# Designing a minibinder for an acyl-CoA thioesterase

A tryptophan sits on a helix of our target, an acyl-CoA thioesterase from Spirochaetales, in a site that also takes in the chain's opening strand. What should a 94-residue minibinder offer this surface? The structures and binding effects here are computed rather than measured, and may be mistaken.

Target: MDNYNLVRPEHLNHHGTLFGGQLLSWVDECAWMAATRDFPKYSFVTRAMDKIEFKHAVQNGSILKFHSKKFRVGSSSVTYLVEVYEDNRSLNKEILAFSTTVTFVSVDVDGSKIAIEF

Starting binder: GEILEILSFKHGSANVYIVLQKDKGDDGKDEYSAFIVFLRNGKPSYNFQKFEDKKEQEEFYKDLKDKAKFSPKDNLEEVKKEAEKRSEERKALR

Here is the predicted structure of the unmutated complex.
Amino acid sequence: MDNYNLVRPEHLNHHGTLFGGQLLSWVDECAWMAATRDFPKYSFVTRAMDKIEFKHAVQNGSILKFHSKKFRVGSSSVTYLVEVYEDNRSLNKEILAFSTTVTFVSVDVDGSKIAIEF
Amino acid sequence: GEILEILSFKHGSANVYIVLQKDKGDDGKDEYSAFIVFLRNGKPSYNFQKFEDKKEQEEFYKDLKDKAKFSPKDNLEEVKKEAEKRSEERKALR
């Protein structure tokens, strides 16, 4: 599942590159949309992000592609691999800038874990 | 672009809005997308998704309609305006 964002001045840190917190927020949102599409009967809360790899700093004005792929399905959890590509117009290609896995837990209206039924 | 449908959900303390859109591409063919807003404590976050065709877009929202039926209708005009203003991001997806 692919999602896109444009890096704008309000997204930058004081060094003029994309703020890591903003990037992580977008990653969480994109993974959540993938989980919601794949498992529309369930509600998810983010449990963890791990194996975080910042490959390079992201510049103002970059177009980011968030590629979310179902990585693992547990009894009450799902894990998505999210890869973030920066569009490099000088090289006419997409360059991997960031990757992580995002794990969601399925919950009921009270916030208690519920099993995912296939 | 033309707004076809808006779905809304609660996600924790956030309202999530999915604006389903149709545009004409440079070749005159219809292009299908979603503009997605996460609104938490008055702070918006925006996302775009492209679909291969109308069928993929319809399958995306078909199962979400039941999830959305008890959802808030607040902020719909603001969300529509923002979806229309984000033309640069849609052009970049071409």
């Amino acid at each position: 599942m692919d999602n896109y964002n444009l890096v704008r001045p309000e997204h930058l840190n004081h060094h003029g590159t994309l703020f890591g917190g903003q990037l992580l927020s977008w990653v969480d949102e994109c993974a959540w949309m993938a989980a919601t599409r794949d498992f529309p009967k369930y509600s998810f809360v983010t449990r963890a992000m791990d194996k975080i790899e910042f490959k390079h700093a992201v510049q103002n004005g970059s177009i980011l592609k968030f590629h979310s792929k179902k990585f693992r399905v547990g009894s009450s959890s799902v894990t998505y691999l999210v890869e973030v590509y920066e569009d490099n117009r000088s090289l006419n290609k997409e360059i991997l800038a960031f990757s992580t896995t995002v794990t969601f837990v399925s919950v009921d209206v009270d916030g208690s874990k519920i099993a995912i039924e296939f | 672009g033309e707004i076809l449908e808006i779905l809304s959900f609660k996600h924790g303390s956030a309202n999530v809005y999915i604006v389903l859109q149709k545009d004409k591409g440079d070749d005159g063919k219809d292009e299908y997308s979603a503009f997605i807003v996460f609104l938490r404590n008055g702070k918006p976050s925006y996302n775009f998704q492209k679909f291969e065709d109308k069928k993929e877009q319809e399958e995306f929202y078909k199962d979400l309609k039941d999830k959305a039926k008890f959802s808030p209708k607040d902020n719909l005009e603001e969300v529509k305006k923002e979806a229309e203003k984000r033309s640069e991001e849609r052009k970049a997806l071409r």

Each trial mutates the running best binder, and only predicted improvements carry forward.

## 1. Asparagine 47 to lysine, glutamine 49 to tyrosine

On the binder's fourth strand, Asn47 hydrogen-bonds to target Asn5 and Glu29, while Gln49 rests against target Met1. Quick check on this pair: gain, loss, or wash?

Prediction: Wash. Lys47 forms a salt bridge with target Glu29 and Tyr49 reaches target Arg37, but the binder shifts and loses backbone hydrogen bonds to target Tyr4 and Asn5. These changes may cancel.

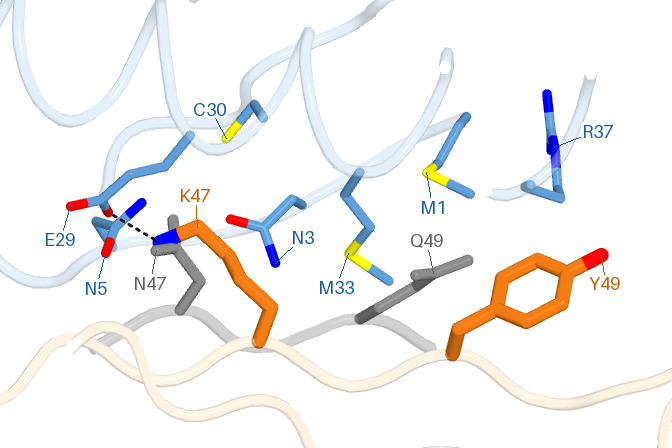
Asparagine 47 to lysine and glutamine 49 to tyrosine near target Met1, Glu29 and Arg37, with old side chains gray, new ones orange and target residues blue. Only one of the repeated predictions is pictured each time, with dashes for its possible hydrogen bonds; the discussion ignores those that don't recur across predictions.

## 2. Lysine 67 to glycine

Lys67, on the binder's first helix, touches target Thr36 and hydrogen-bonds to the backbone of target Tyr42. Is the glycine variant a stronger binder than the running best?

Prediction: Yes, stronger, so we keep it. Gly67 only grazes target Pro40, but binder Phe9 now meets target Thr36 and binder Leu64 meets target Arg37. Removing the long side chain may let them settle closer.

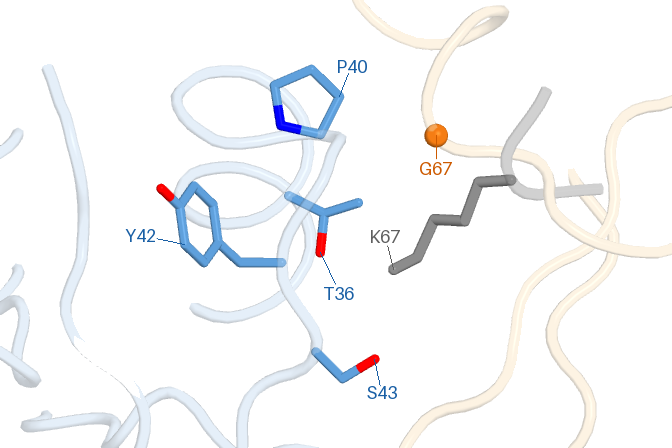
Lysine 67 to glycine near target Thr36, Pro40 and Tyr42.

## 3. Phenylalanine 48 to tryptophan

Phe48, on the fourth strand, lies against target Tyr4, and their backbones hydrogen-bond. Weaker or stronger: the binder with tryptophan here?

Prediction: Stronger, and it becomes the running best. Trp48 keeps those contacts and spreads over target Asn5, Leu6 and Ile63. The larger ring probably buries more nonpolar surface.

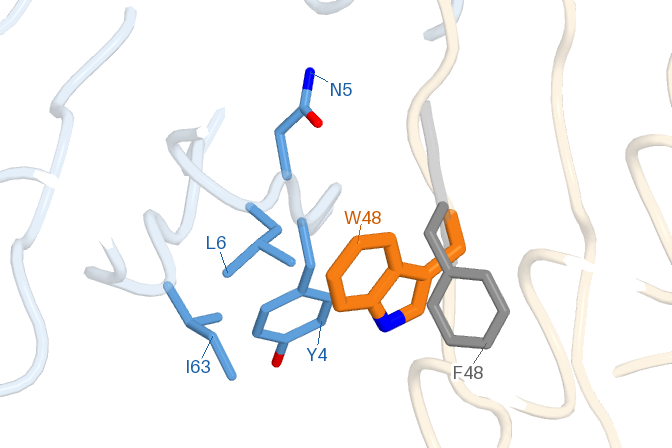
Phenylalanine 48 to tryptophan near target Tyr4, Asn5, Leu6 and Ile63.

## 4. Isoleucine 18 to arginine, phenylalanine 38 to leucine

Ile18, on the second strand, touches target Met33. Phe38, on the third, covers target Glu29, Trp32 and Met33. Can you tell how binding shifts, if at all, with both mutations?

Prediction: It shifts downward. Arg18 merely brushes target Thr36, and neither new residue reaches Met33. Poorer hydrophobic packing is a plausible cause, though we cannot blame either mutation alone.

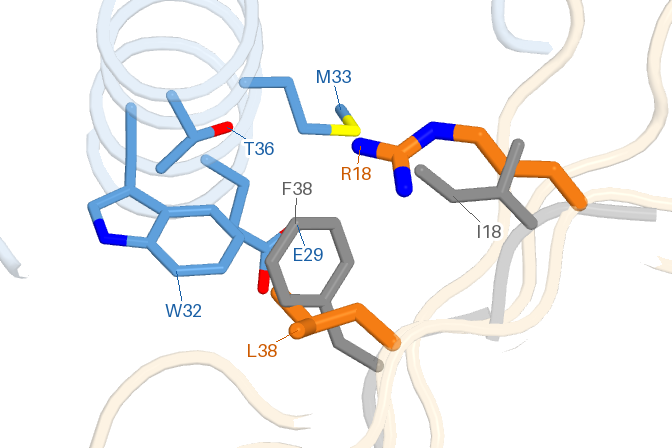
Isoleucine 18 to arginine and phenylalanine 38 to leucine near target Trp32, Met33 and Thr36.

## 5. Leucine 64 to glutamine

Leu64, on the first helix, nestles against target Thr36 and Arg37. Is glutamine a gain, a loss, or a wash?

Prediction: A large loss. Gln64 hardly reaches either, and binder Asp63 loses its salt bridge to Arg37. A polar amide probably suits the threonine's methyl group and the arginine's carbon chain less well than leucine does.

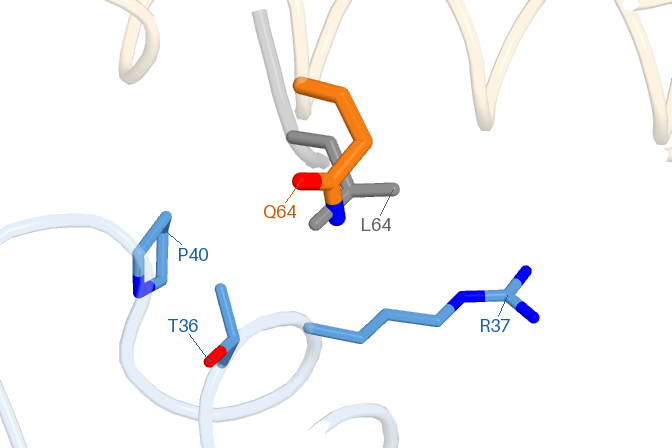
Leucine 64 to glutamine near target Thr36, Arg37 and Pro40.

## 6. Aspartate 63 to asparagine

Next door, binder Asp63 leans on target Arg37 and pairs with its charge. Does the asparagine variant bind more strongly than the running best?

Prediction: No, more weakly. Asn63 only skims target Arg37 and Pro40. Since the side chains are similar in size, the missing charge is the likely reason.

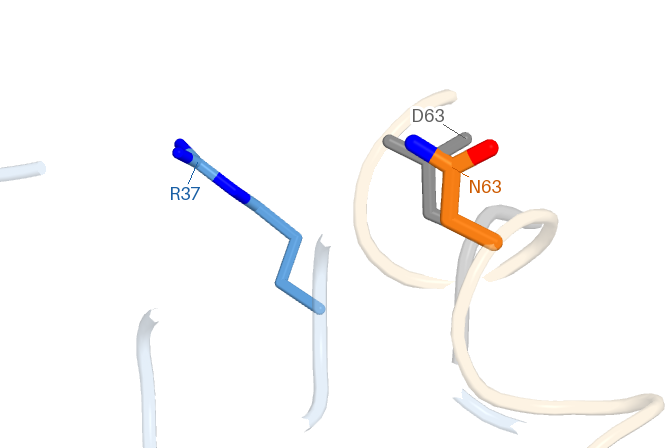
Aspartate 63 to asparagine near target Arg37.

## 7. Phenylalanine 38 to arginine

Return to binder Phe38, lying across target Glu29, Trp32 and Met33. Weaker or stronger with arginine?

Prediction: Weaker. Arg38 makes a salt bridge with Glu29 but leaves Trp32 and Met33, and binder His11 loses its hydrogen bond to Trp32. The charge pair apparently cannot replace the ring's packing.

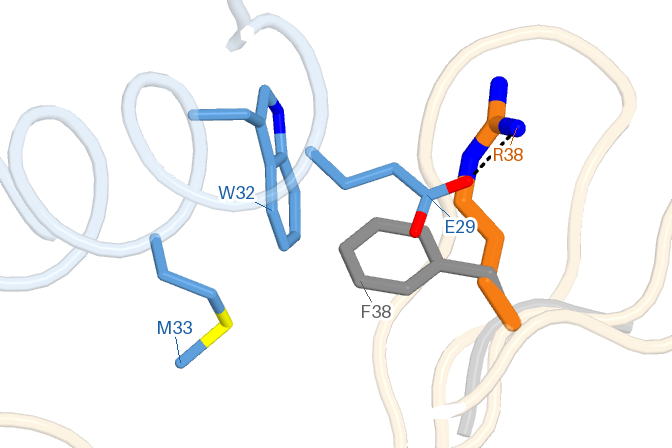
Phenylalanine 38 to arginine near target Glu29, Trp32 and Met33.

## 8. Phenylalanine 60 to tyrosine

Phe60, on the first helix, sits against target Arg37. How does binding shift, if at all, with tyrosine?

Prediction: It doesn't shift appreciably. Tyr60 adds contact with target Met1 and a backbone hydrogen bond with Arg37, while binder Asp63 loses its salt bridge. The trade may be about even.

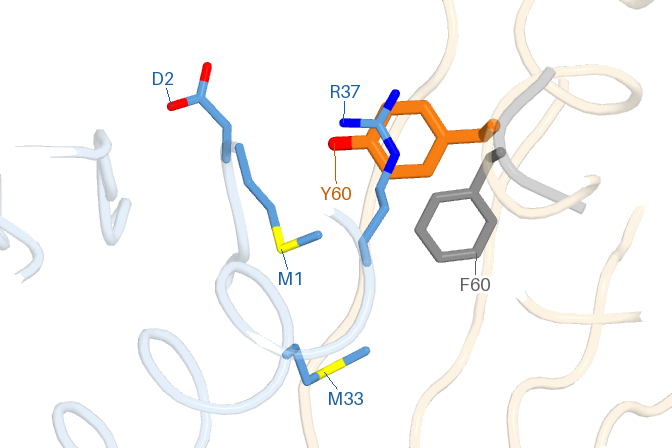
Phenylalanine 60 to tyrosine near target Met1, Met33 and Arg37.

## 9. Serine 45 to glutamine

Ser45, on the fourth strand, hydrogen-bonds to target Glu29. Quick check on glutamine: gain, loss, or wash?

Prediction: Wash. Gln45 keeps that bond and adds others to target Gln22 and Ser25. Surface hydrogen bonds often just replace bonds to water, which may be happening here.

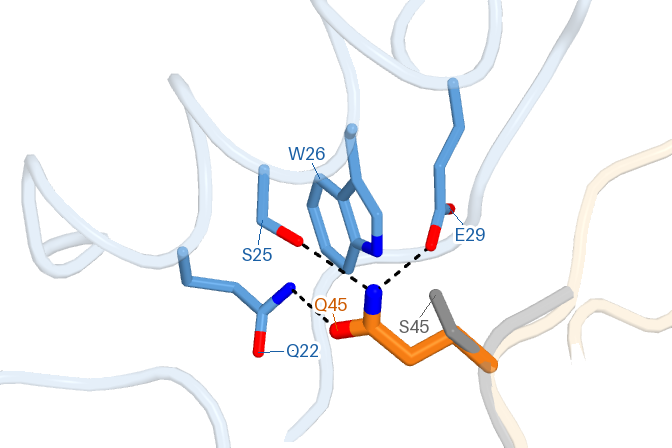
Serine 45 to glutamine near target Gln22, Ser25 and Glu29.

## 10. Tryptophan 48 to isoleucine

Binder Trp48 spans target Tyr4, Asn5, Leu6 and Ile63. Is the isoleucine variant stronger than the running best?

Prediction: No, weaker. Ile48 retains the backbone bond to Tyr4 but loses the side-chain packing. Together with the phenylalanine result, this suggests that the patch needs a broad ring to cover it.

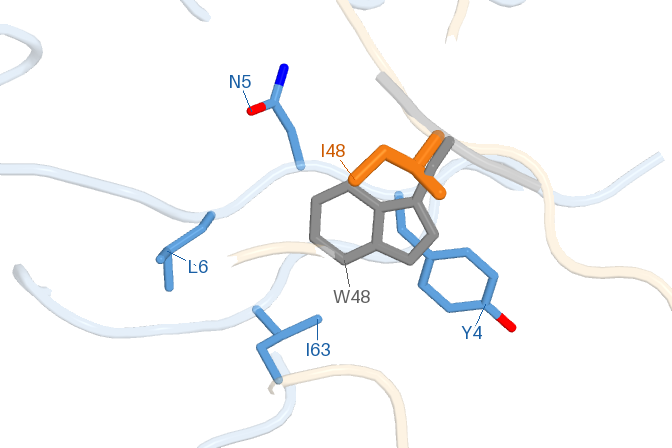
Tryptophan 48 to isoleucine near target Tyr4, Leu6 and Ile63.

## 11. Phenylalanine 38 to tyrosine

This mutation adds a hydroxyl to the binder ring touching target Glu29, Trp32 and Met33. Weaker or stronger?

Prediction: Neither. Tyr38 loses Met33 but stays against Glu29 and Trp32, and hydrogen-bonds to the Glu29 backbone. Keeping an aromatic ring beside Trp32 may be what counts.

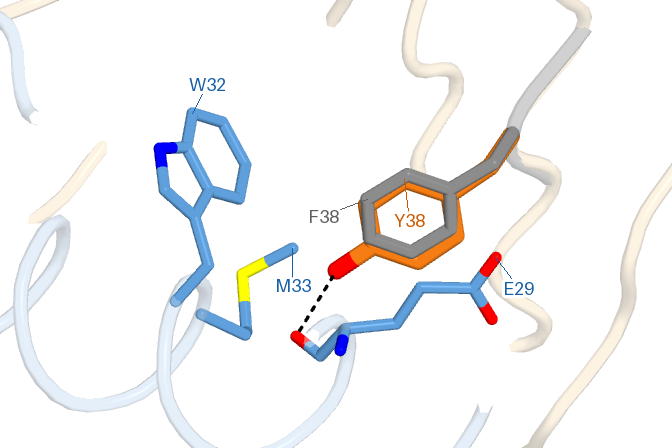
Phenylalanine 38 to tyrosine near target Glu29, Trp32 and Met33.

## 12. Isoleucine 36 to phenylalanine

Ile36, on the third strand, presses against target Met33. Which way does binding move, if at all, with phenylalanine?

Prediction: Sharply downward. Phe36 still touches Met33, while binder Gln49 and Asp63 lose packing against target Asn3 and Arg37, respectively. The ring may be too bulky, but the contacts do not explain so large a drop.

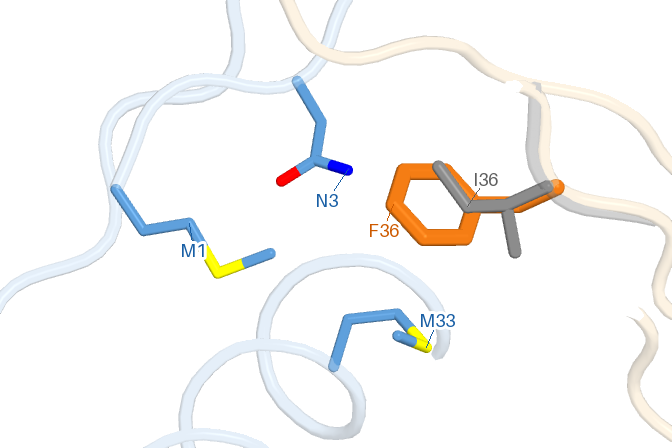
Isoleucine 36 to phenylalanine near target Met1, Asn3 and Met33.

## 13. Glutamate 59 to asparagine

Glu59, on the first helix, has only glancing contact with target Arg37. Gain, loss, or wash with asparagine?

Prediction: Wash. Asn59 is just as peripheral. Unlike binder Asp63, this glutamate has no salt bridge with the target to lose, which probably explains the difference.

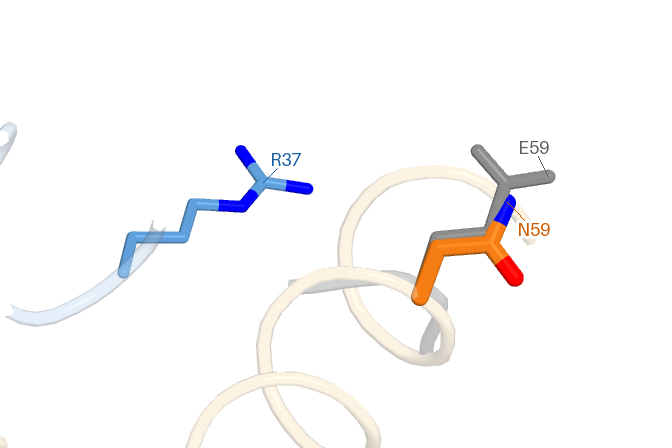
Glutamate 59 to asparagine near target Arg37.

## 14. Phenylalanine 9 to threonine

Phe9, on the first strand, bridges target Trp32 and Thr36. Does the threonine variant bind more strongly than the running best?

Prediction: No, far more weakly. Thr9 touches Trp32 but no longer reaches Thr36. The small polar side chain probably leaves this face of the target helix poorly covered.

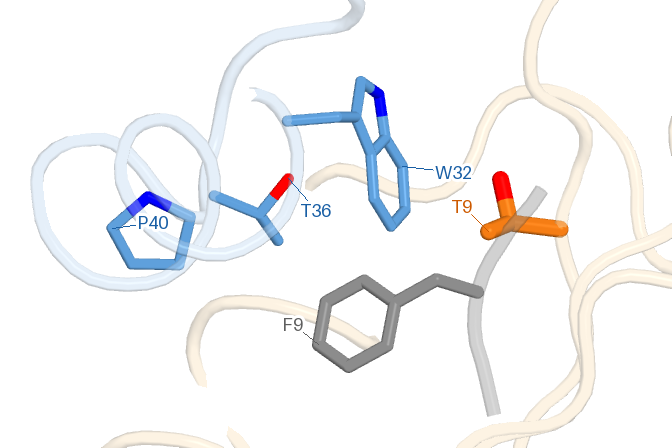
Phenylalanine 9 to threonine near target Trp32, Thr36 and Pro40.

## 15. Phenylalanine 38 to isoleucine, asparagine 47 to methionine

Binder Phe38 contacts target Glu29, Trp32 and Met33, and binder Asn47 now hydrogen-bonds to target Asn3. Weaker or stronger with both replaced?

Prediction: Much weaker. Ile38 keeps the same neighbors, while Met47 gives up the hydrogen bond and adds contact with target Glu29, Cys30 and Met33. Losing the ring, the bond or both could be responsible.

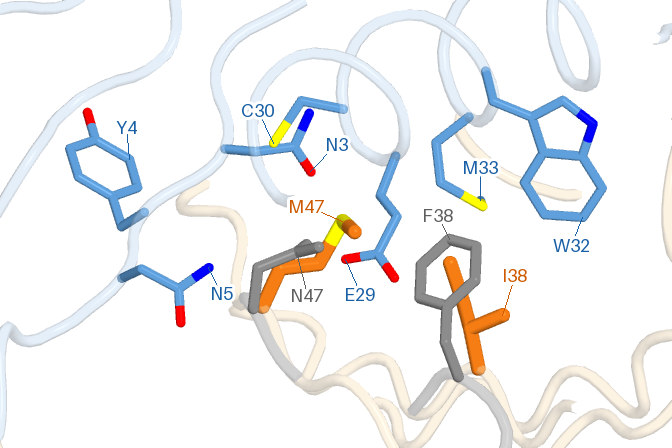
Phenylalanine 38 to isoleucine and asparagine 47 to methionine near target Asn3, Glu29, Trp32 and Met33.

## 16. Tyrosine 46 to serine, glutamine 49 to methionine

On the fourth strand, Tyr46 makes a backbone hydrogen bond with target Asn5, and Gln49 touches target Met1 and Asn3. Can you tell how this pair shifts binding, if at all?

Prediction: It shifts upward, and both mutations stay. Ser46 and Met49 preserve those contacts. Binder Leu64 gains target Met33, and binder Arg86 hydrogen-bonds to Asn5 and no longer sits near target Arg8. Better packing and less charge repulsion may both help, but neither mutation is tested alone.

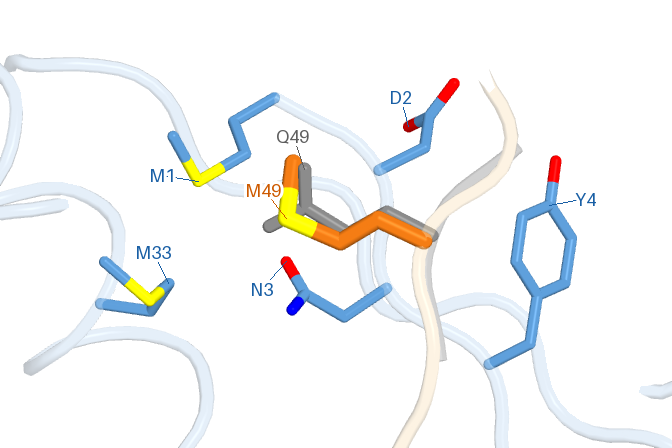
Glutamine 49 to methionine near target Met1, Asn3 and Met33.

## 17. Phenylalanine 38 to leucine, lysine 69 to leucine

Binder Phe38 now rests on target Glu29 and Trp32. Lys69, in a binder loop, hydrogen-bonds to the backbone of target Lys41. Leucine at both: gain, loss, or wash?

Prediction: A large loss. Leu38 keeps its neighbors, but Leu69 has no lasting target contact, and binder Arg40 loses its salt bridge to Glu29. This fits a preference for an aromatic ring at 38, though the lost loop bond could also matter.

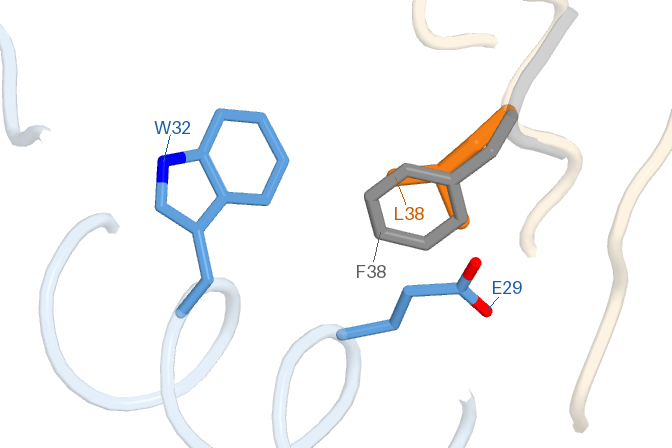
Phenylalanine 38 to leucine near target Glu29 and Trp32.

## What this target wants

The overall best design comes from trial 16 and is predicted to bind far better than the start, with a confidently modelled interface. It carries lysine 67 to glycine, phenylalanine 48 to tryptophan, tyrosine 46 to serine and glutamine 49 to methionine.

Final binder: GEILEILSFKHGSANVYIVLQKDKGDDGKDEYSAFIVFLRNGKPSSNWMKFEDKKEQEEFYKDLKDGAKFSPKDNLEEVKKEAEKRSEERKALR

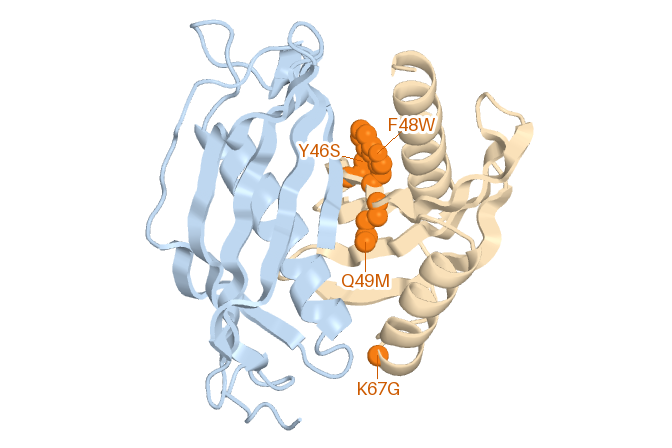
The final complex, with the target pale blue, the binder pale orange and side chains that differ from the start as orange spheres.

Over the target helix bearing Trp32, Met33, Thr36 and Arg37, the predictions favor well-fitted nonpolar side chains: phenylalanine at binder position 9, phenylalanine or tyrosine at 38, isoleucine at 36 and leucine at 64. They also favor aspartate at 63 to pair with target Arg37, and glycine over lysine at 67.

Along the target's opening strand, they favor backbone pairing and a broad tryptophan at binder position 48, with serine 46 and methionine 49 supported only as a pair.

They argue against giving up the rings at binder positions 9, 38 and 48, putting a bulky ring at 36, making 64 polar or neutralizing 63, and against trading nonpolar packing for a new salt bridge.